Minibinder design review: 4-hydroxybenzoyl-CoA thioesterase

Target, 4-hydroxybenzoyl-CoA thioesterase: MRRVRFGETDPFGVTYFASYFNYFKEALDEFLRERGIKPELFYRNVQEDYAFPIVYAEGKFDAPTRYDDEINVDVFVEELKESSVTFRFEAKRKSEVVARGKISCVCVDKSWKRRKIPEEIRRVLQS

Starting binder, 91 residues: GKRRREVEFRVRLRDGFEITIILELDDGEAEFDPEALNEELQRIAEASRDSGDLFDVALKLAEAVVSPAQKLIRKFEVSARMTFDDDDDDD

In silico complex, binder last:
């Protein structure tokens, strides 16, 4: 759960739509932390020679929110392929979905070539 | 339309890196200049030409769109996609 902050709203107190991308990213980072992965090492792990650059991002905004609204963002693994993963997001105010998003990442090596998702990461994303 | 209008912006940073923004606007078109906004989006895209951070560029473009017109927007969709030379052939 997070609360809409004043700086995330326009002069009329309505949440900037762009703020939801940050809400989705924050939720993704917390999703990873809860599963024992430091987000920075997911996005790039030099020692293990993999990275997960974001290659697709989508946001859809269903209803306006305002300063001081409480927002819960749920994260789901929508699709897990051999070399890619898609996360889906639902931002809710109480039970009302106010925004939805998707973020897709592709696993690459240091040469920016696609590689298989490491089994340890795959196992975590499947849990 | 007298009450609703859909506007689409396509912004290409480079080959394989494209962002699409779709707005559905209510009855506020008198204050909204899509041509001027498109020019600003293209300028941001050029400044971000070499970025490898798709999320950051999508955020910047989304901010540029909503700042002048947020109260008029009924539906706002942003999608950003970066492709590699290899096909995405995950099964």
């Amino acid at each position: 759960m997070r609360r809409v902050r004043f700086g995330e709203t326009d002069p009329f107190g309505v949440t900037y739509f762009a703020s939801y991308f940050n809400y989705f990213k924050e939720a993704l980072d917390e999703f990873l932390r809860e599963r024992g992965i430091k987000p920075e090492l997911f996005y790039r792990n030099v020692q293990e020679d993999y990275a997960f650059p974001i290659v697709y991002a989508e946001g859809k905004f269903d209803a306006p929110t305002r300063y001081d609204d409480e927002i819960n963002v749920d994260v789901f693994v929508e699709e897990l392929k051999e070399s890619s993963v898609t996360f889906r997001f639902e931002a809710k105010r109480k039970s009302e979905v106010v925004a939805r998003g998707k973020i897709s990442c592709v696993c690459v090596d240091k040469s920016w070539k696609r590689r298989k998702i490491p089994e340890e990461i795959r196992r975590v994303l499947q849990s | 339309g007298k009450r609703r209008r859909e506007v689409e912006f396509r912004v290409r940073l480079r080959d394989g890196f494209e962002i699409t923004i779709i707005l559905e606007l209510d009855d506020g078109e008198a204050e909204f200049d899509p041509e001027a906004l498109n020019e600003e989006l293209q300028r941001i895209a050029e400044a971000s030409r070499d970025s490898g951070d798709l999320f950051d560029v999508a955020l910047k473009l989304a901010e540029a769109v909503v700042s002048p017109a947020q109260k008029l927007i009924r539906k706002f969709e942003v999608s950003a996609r970066m492709t590699f030379d290899d096909d995405d052939d995950d099964d």

The site combined an exposed strand edge around target V55–F61 with a neighboring surface around target F17, F21 and K25. The binder paired strand 3 with that edge, laid helix 2 alongside, and extended a loop toward target V106, W112 and R114. All structures and outcomes here were computed, with nothing measured experimentally. Each candidate was compared with the baseline, the best design up to then.

Candidate 1. K71->P + F84->L changed a helix 2 lysine that grazed target F12 and a loop phenylalanine resting on target V55, V106, V108 and W112. The result was a poorer predicted binder. No reliable pose emerged, so contacts could not explain it.

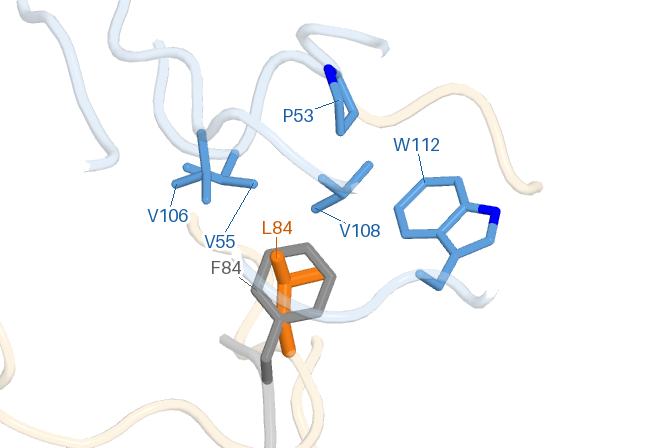
F84->L near target V55, V106 and W112, with the old side chain gray, the new one orange and target residues blue. Throughout, dashed lines are the polar contacts of just the one model drawn; the text goes by what most predictions agree on, which may be fewer bonds.

Candidate 2. K75->R replaced a strand 3 lysine that brushed target F61. It was computed to be favorable and became the baseline. Arginine lightly touched target F61 and D62, and its longer reach toward that acid may have helped, although no salt bridge appeared in this model.

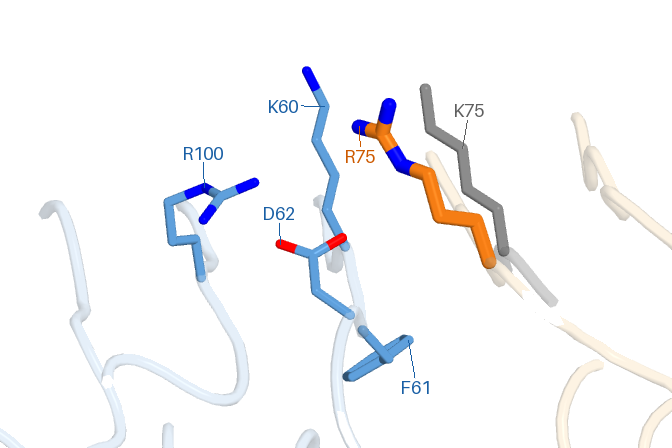
K75->R near target K60, F61, D62 and R100.

Candidate 3. D56->A + L59->Q + K71->P + I73->L altered three helix 2 positions and the following loop. D56 had no steady contact, while L59 touched target A18, K71 grazed F12 and I73 met F17. This better predicted binder was carried forward. Q59 packed on target F21 and hydrogen-bonded to N22 and the A18 backbone; the other new residues made no lasting contact. The amide plausibly satisfied polar groups that leucine could not, though it was not tested alone.

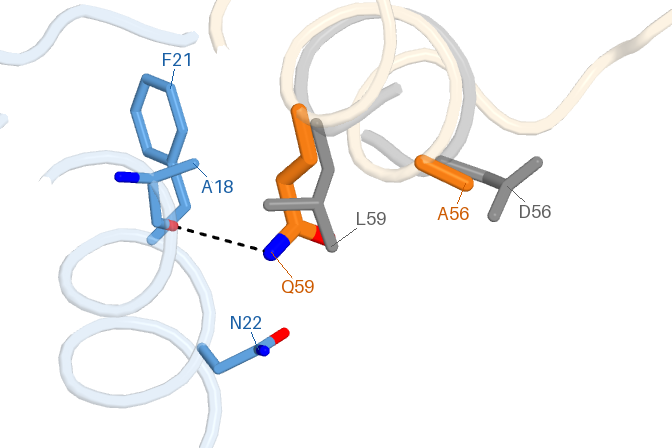
L59->Q and D56->A near target A18, F21 and N22.

Candidate 4. V66->Y enlarged a helix 2 residue lying against target F17. The mutation was computed to be unfavorable. Tyrosine kept that contact and hydrogen-bonded to target D10, but binder Q59 left target F21 and binder R75 approached the like-charged target R100. The ring may have disturbed the surrounding fit.

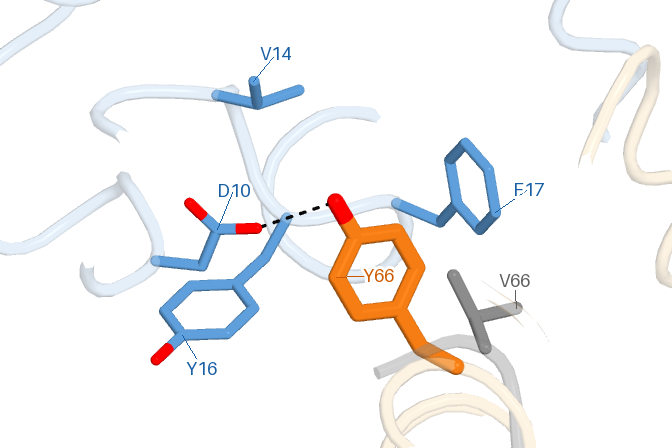
V66->Y near target D10, Y16 and F17.

Candidate 5. A62->G + F84->L trimmed a helix 2 alanine, by then without steady contact, and the loop ring covering target P53, V55, V106, V108 and W112. The pair gave a better predicted binder and a new baseline. G62 skimmed target F17, L84 retained V55 and V106, and binder D87 gained a salt bridge with target R114. Smaller side chains may have let the binder settle differently. Both mutations of candidate 1 had now succeeded in other company.

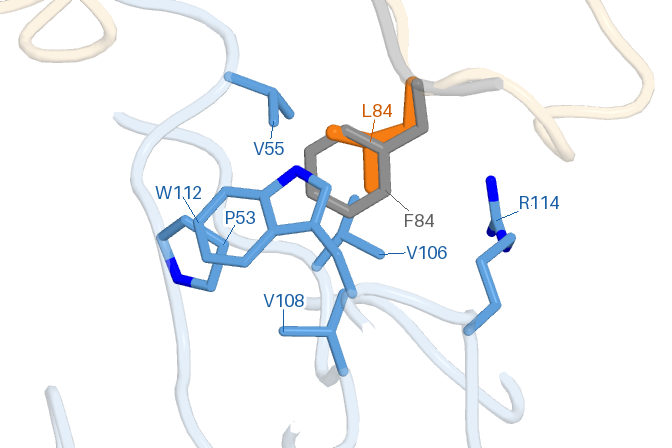
F84->L near target V55, V106, W112 and R114.

Candidate 6. E63->S + E77->R + D86->L + D87->F removed four acids. Helix residue E63 had hydrogen-bonded to the backbone of target F17 and A18, strand residue E77 lay on target K60, and loop residues D86 and D87 engaged target K113 and R114. Computed to be strongly unfavorable, the set yielded no dependable pose. Losing charge complementarity with those basic residues was a likely contributor.

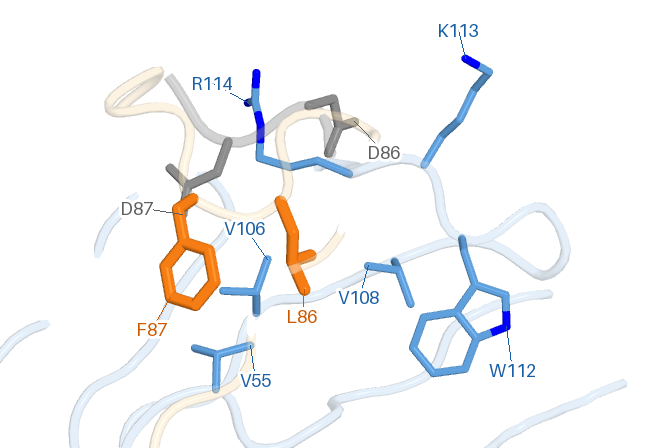
D87->F and D86->L near target W112, K113 and R114.

Candidate 7. L54->F + R75->Q changed the helix 2 leucine on target V55, Y56 and A57, and the arginine now salt-bridged to target D62. This was a much poorer predicted binder. F54 kept the packing and added target I54, but Q75 offered D62 only a hydrogen bond, and binder D87 lost its bridge to target R114. Weaker charge pairing may have outweighed the extra packing.

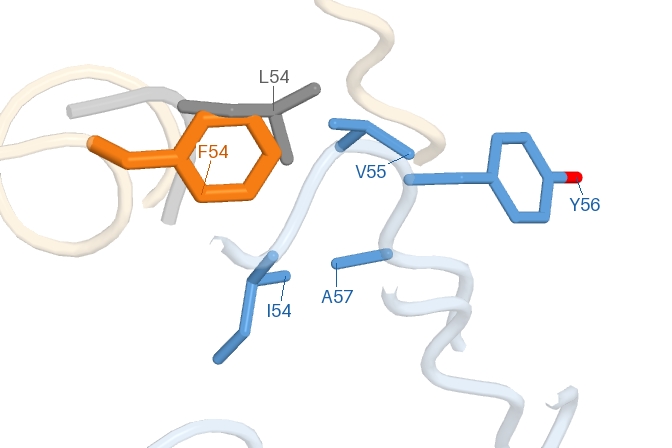
L54->F near target I54, V55, Y56 and A57.

Candidate 8. L54->S + E77->T shortened the same leucine and the glutamate beside target K60. Together they were computed to be highly unfavorable. S54 lost steady contact, while T77 touched target E58 and K60 without offering a charge. Either reduced hydrophobic cover or the missing acid could have been responsible.

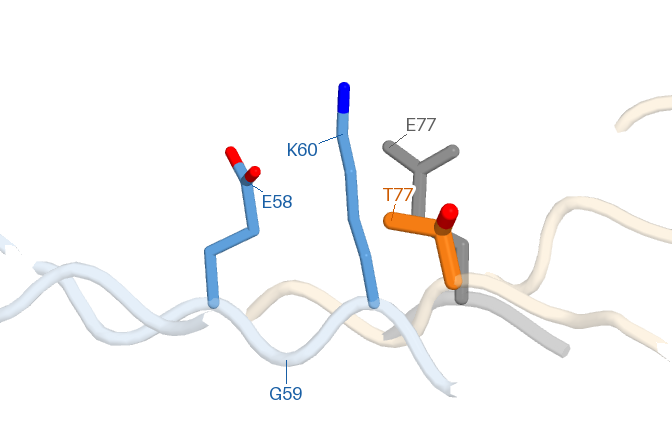
E77->T near target E58, G59 and K60.

Candidate 9. R75->K + V78->F altered the partner of target D62 and a strand 3 valine that touched target F17 and paired with G59. A far poorer predicted binder resulted. K75 made no salt bridge. F78 kept the backbone pairing and met target F21, but binder L54 and F55 left target A57, suggesting that the ring nudged helix 2 aside.

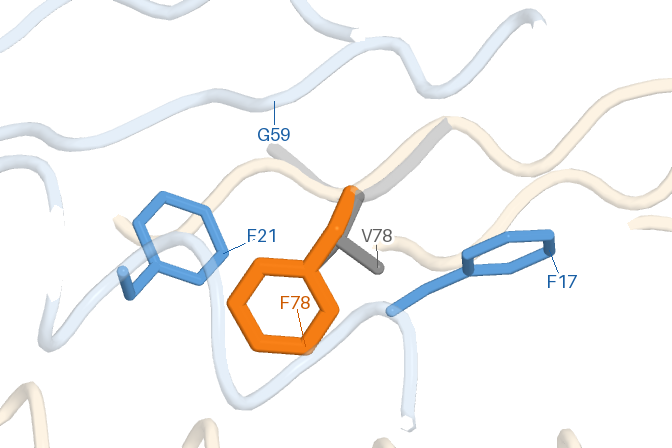
V78->F near target F17, F21 and G59.

Candidate 10. F55->Y + V66->D + A80->E + M82->F spanned helix and strand. F55 had packed on target F21, K25, A57 and I103, and V66 on F17; A80 and M82 paired with the backbone of target A57 and V55. The combination was computed to be very unfavorable. The pose shifted, with E80 pairing to target V55 and F82 disengaging. Y55 hydrogen-bonded to the target F21 backbone and D66 touched Y16 and F17, but these apparently could not offset the slipped strand.

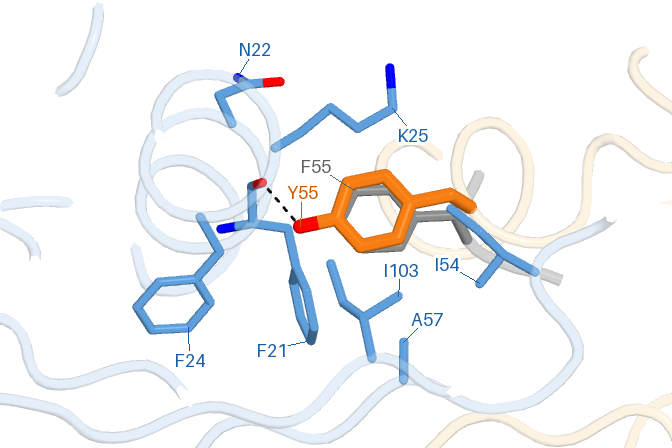
F55->Y near target F21, K25, A57 and I103.

Candidate 11. F55->Y + Q59->R + E63->K + D86->I changed the helix face covering target F17, A18, F21 and N22, plus the loop acid at target K113 and R114. It was a much poorer predicted binder. With no trustworthy pose, the cause stayed uncertain, though added positive charge near target K25 may have hurt.

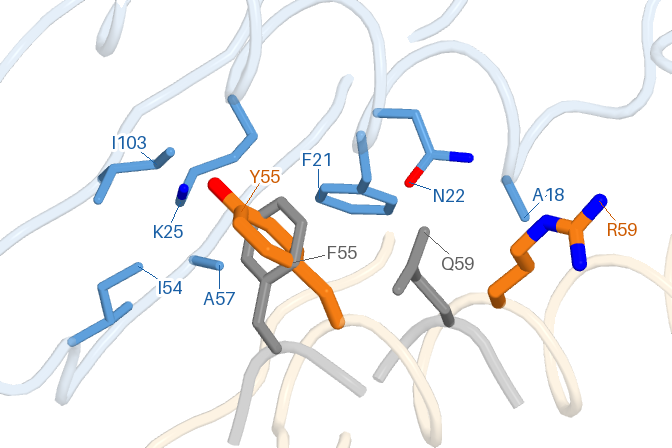
F55->Y and Q59->R near target A18, F21, N22 and K25.

Candidate 12. D87->E lengthened the loop acid bridged to target R114. The mutation was computed to be roughly neutral and was not kept. Glutamate only brushed R114, suggesting that this particular bridge mattered little, at least while the charge remained.

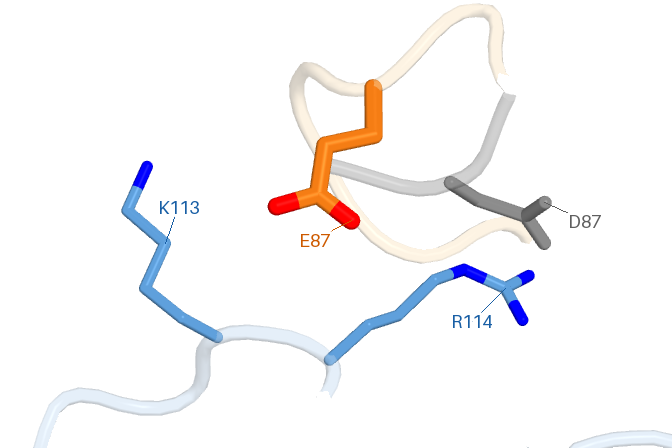
D87->E near target K113 and R114, with the old binder laid onto the new pose.

Candidate 13. R74->M + S79->Q + A80->L + L84->A ran along strand 3 into the loop. R74 had grazed target F61 and D62, S79 touched Y56 and E58, A80 paired with A57, and L84 covered V55 and V106. The outcome was a far poorer predicted binder. M74 barely reached target D62, Q79 kept only Y56, and A84 lost contact. L80 still paired, but binder L54 came off the target strand, perhaps displaced by that added bulk.

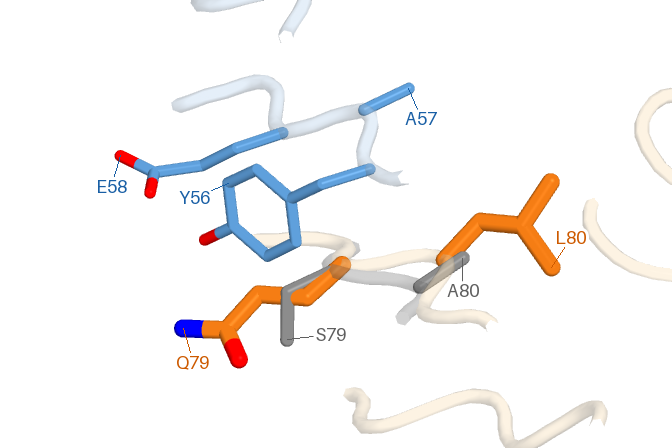
S79->Q and A80->L near target Y56, A57 and E58.

Candidate 14. L54->Y + L84->F put rings in place of the leucines on target V55–A57 and on V55 and V106. This was computed to be strongly unfavorable. F84 regained target V108 and W112, but Y54 traded its packing for a hydrogen bond to the target I54 backbone. Binder Q59 and E63 also lost hydrogen bonds to the target backbone, suggesting a less well seated helix.

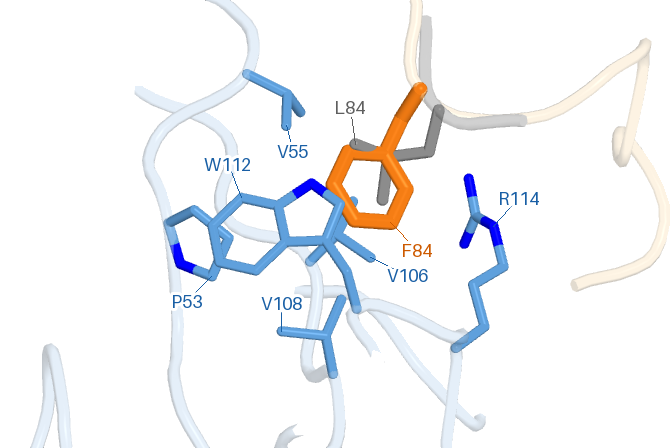
L84->F near target V55, V106, V108 and W112.

Candidate 15. F76->Y + V78->R changed strand residues that both touched target F17 and paired with F61 and G59, respectively. The candidate was a much poorer predicted binder and lacked a credible pose. Forcing a charge and a hydroxyl into this hydrophobic seam was probably costly.

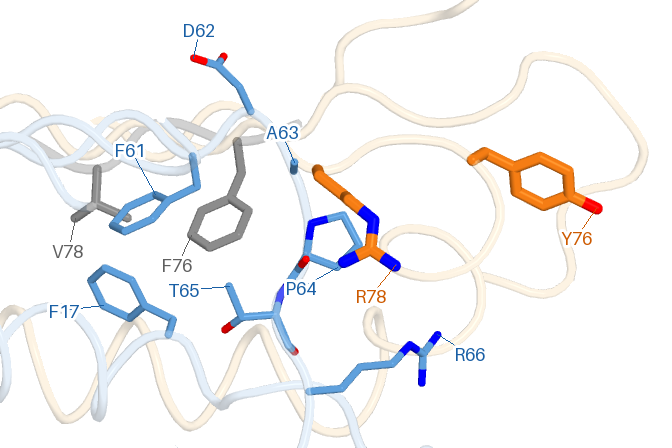
V78->R and F76->Y near target F17, F61 and D62, with the variant laid onto the earlier design's pose.

Candidate 16. F55->L + F76->L reduced the helix ring on target F21, K25, A57 and I103 and the strand ring on target F17 and F61. The pair was computed to be favorable and was kept. L55 exchanged target A57 for I54, and L76 retained its packing and pairing with F61. Binder L73 reached target F17, V78 moved onto F21, and Q59 hydrogen-bonded to the N22 backbone, although binder E63 lost its hydrogen bonds. The leucines may have allowed a closer fit.

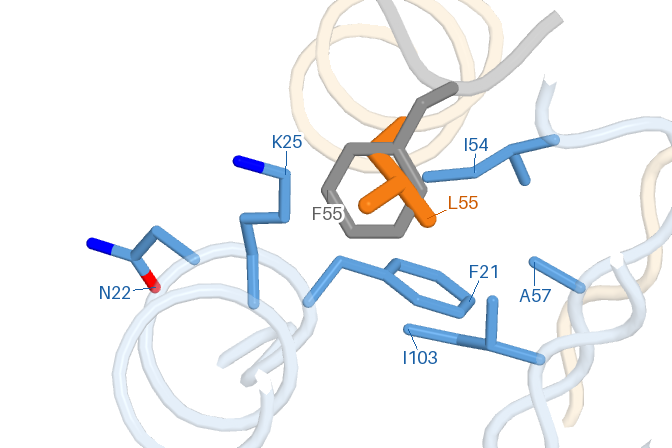
F55->L near target F21, K25, I54 and I103.

Candidate 16 was the best overall, a far better predicted binder than the start, with a confidently modelled interface. It carried F55->L + D56->A + L59->Q + A62->G + K71->P + I73->L + K75->R + F76->L + F84->L.

Final sequence: GKRRREVEFRVRLRDGFEITIILELDDGEAEFDPEALNEELQRIAEASRDSGDLLAVAQKLGEAVVSPAQPLLRRLEVSARMTLDDDDDDD

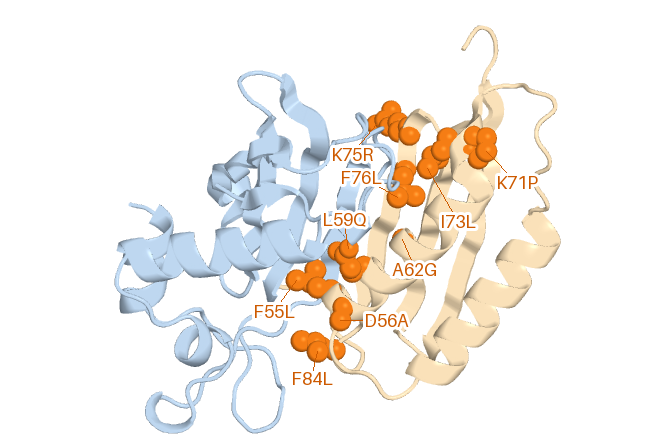
The final complex, with the target pale blue, the binder pale orange and side chains differing from the start as orange spheres.

The predictions favored a binder whose positions 76, 78, 80 and 82 paired in register with the backbone of target F61, G59, A57 and V55. Around that strand they favored modest hydrophobic side chains: binder L54 on target V55–A57, L55 and V78 on target F21, V66 on target F17, L76 on target F61, and L84 on target V55 and V106. The preferred polar partners were binder Q59 at target N22, R75 at target D62, and acids near target K60 and R114.

They disfavored designs with rings at binder 54, 66 or 78, charge at 78, larger residues at 80, very small ones at 54 or 84, or the interface acids stripped away. Only K75->R, V66->Y and D87->E were tested singly, so the other preferences remain inferences from combined mutations.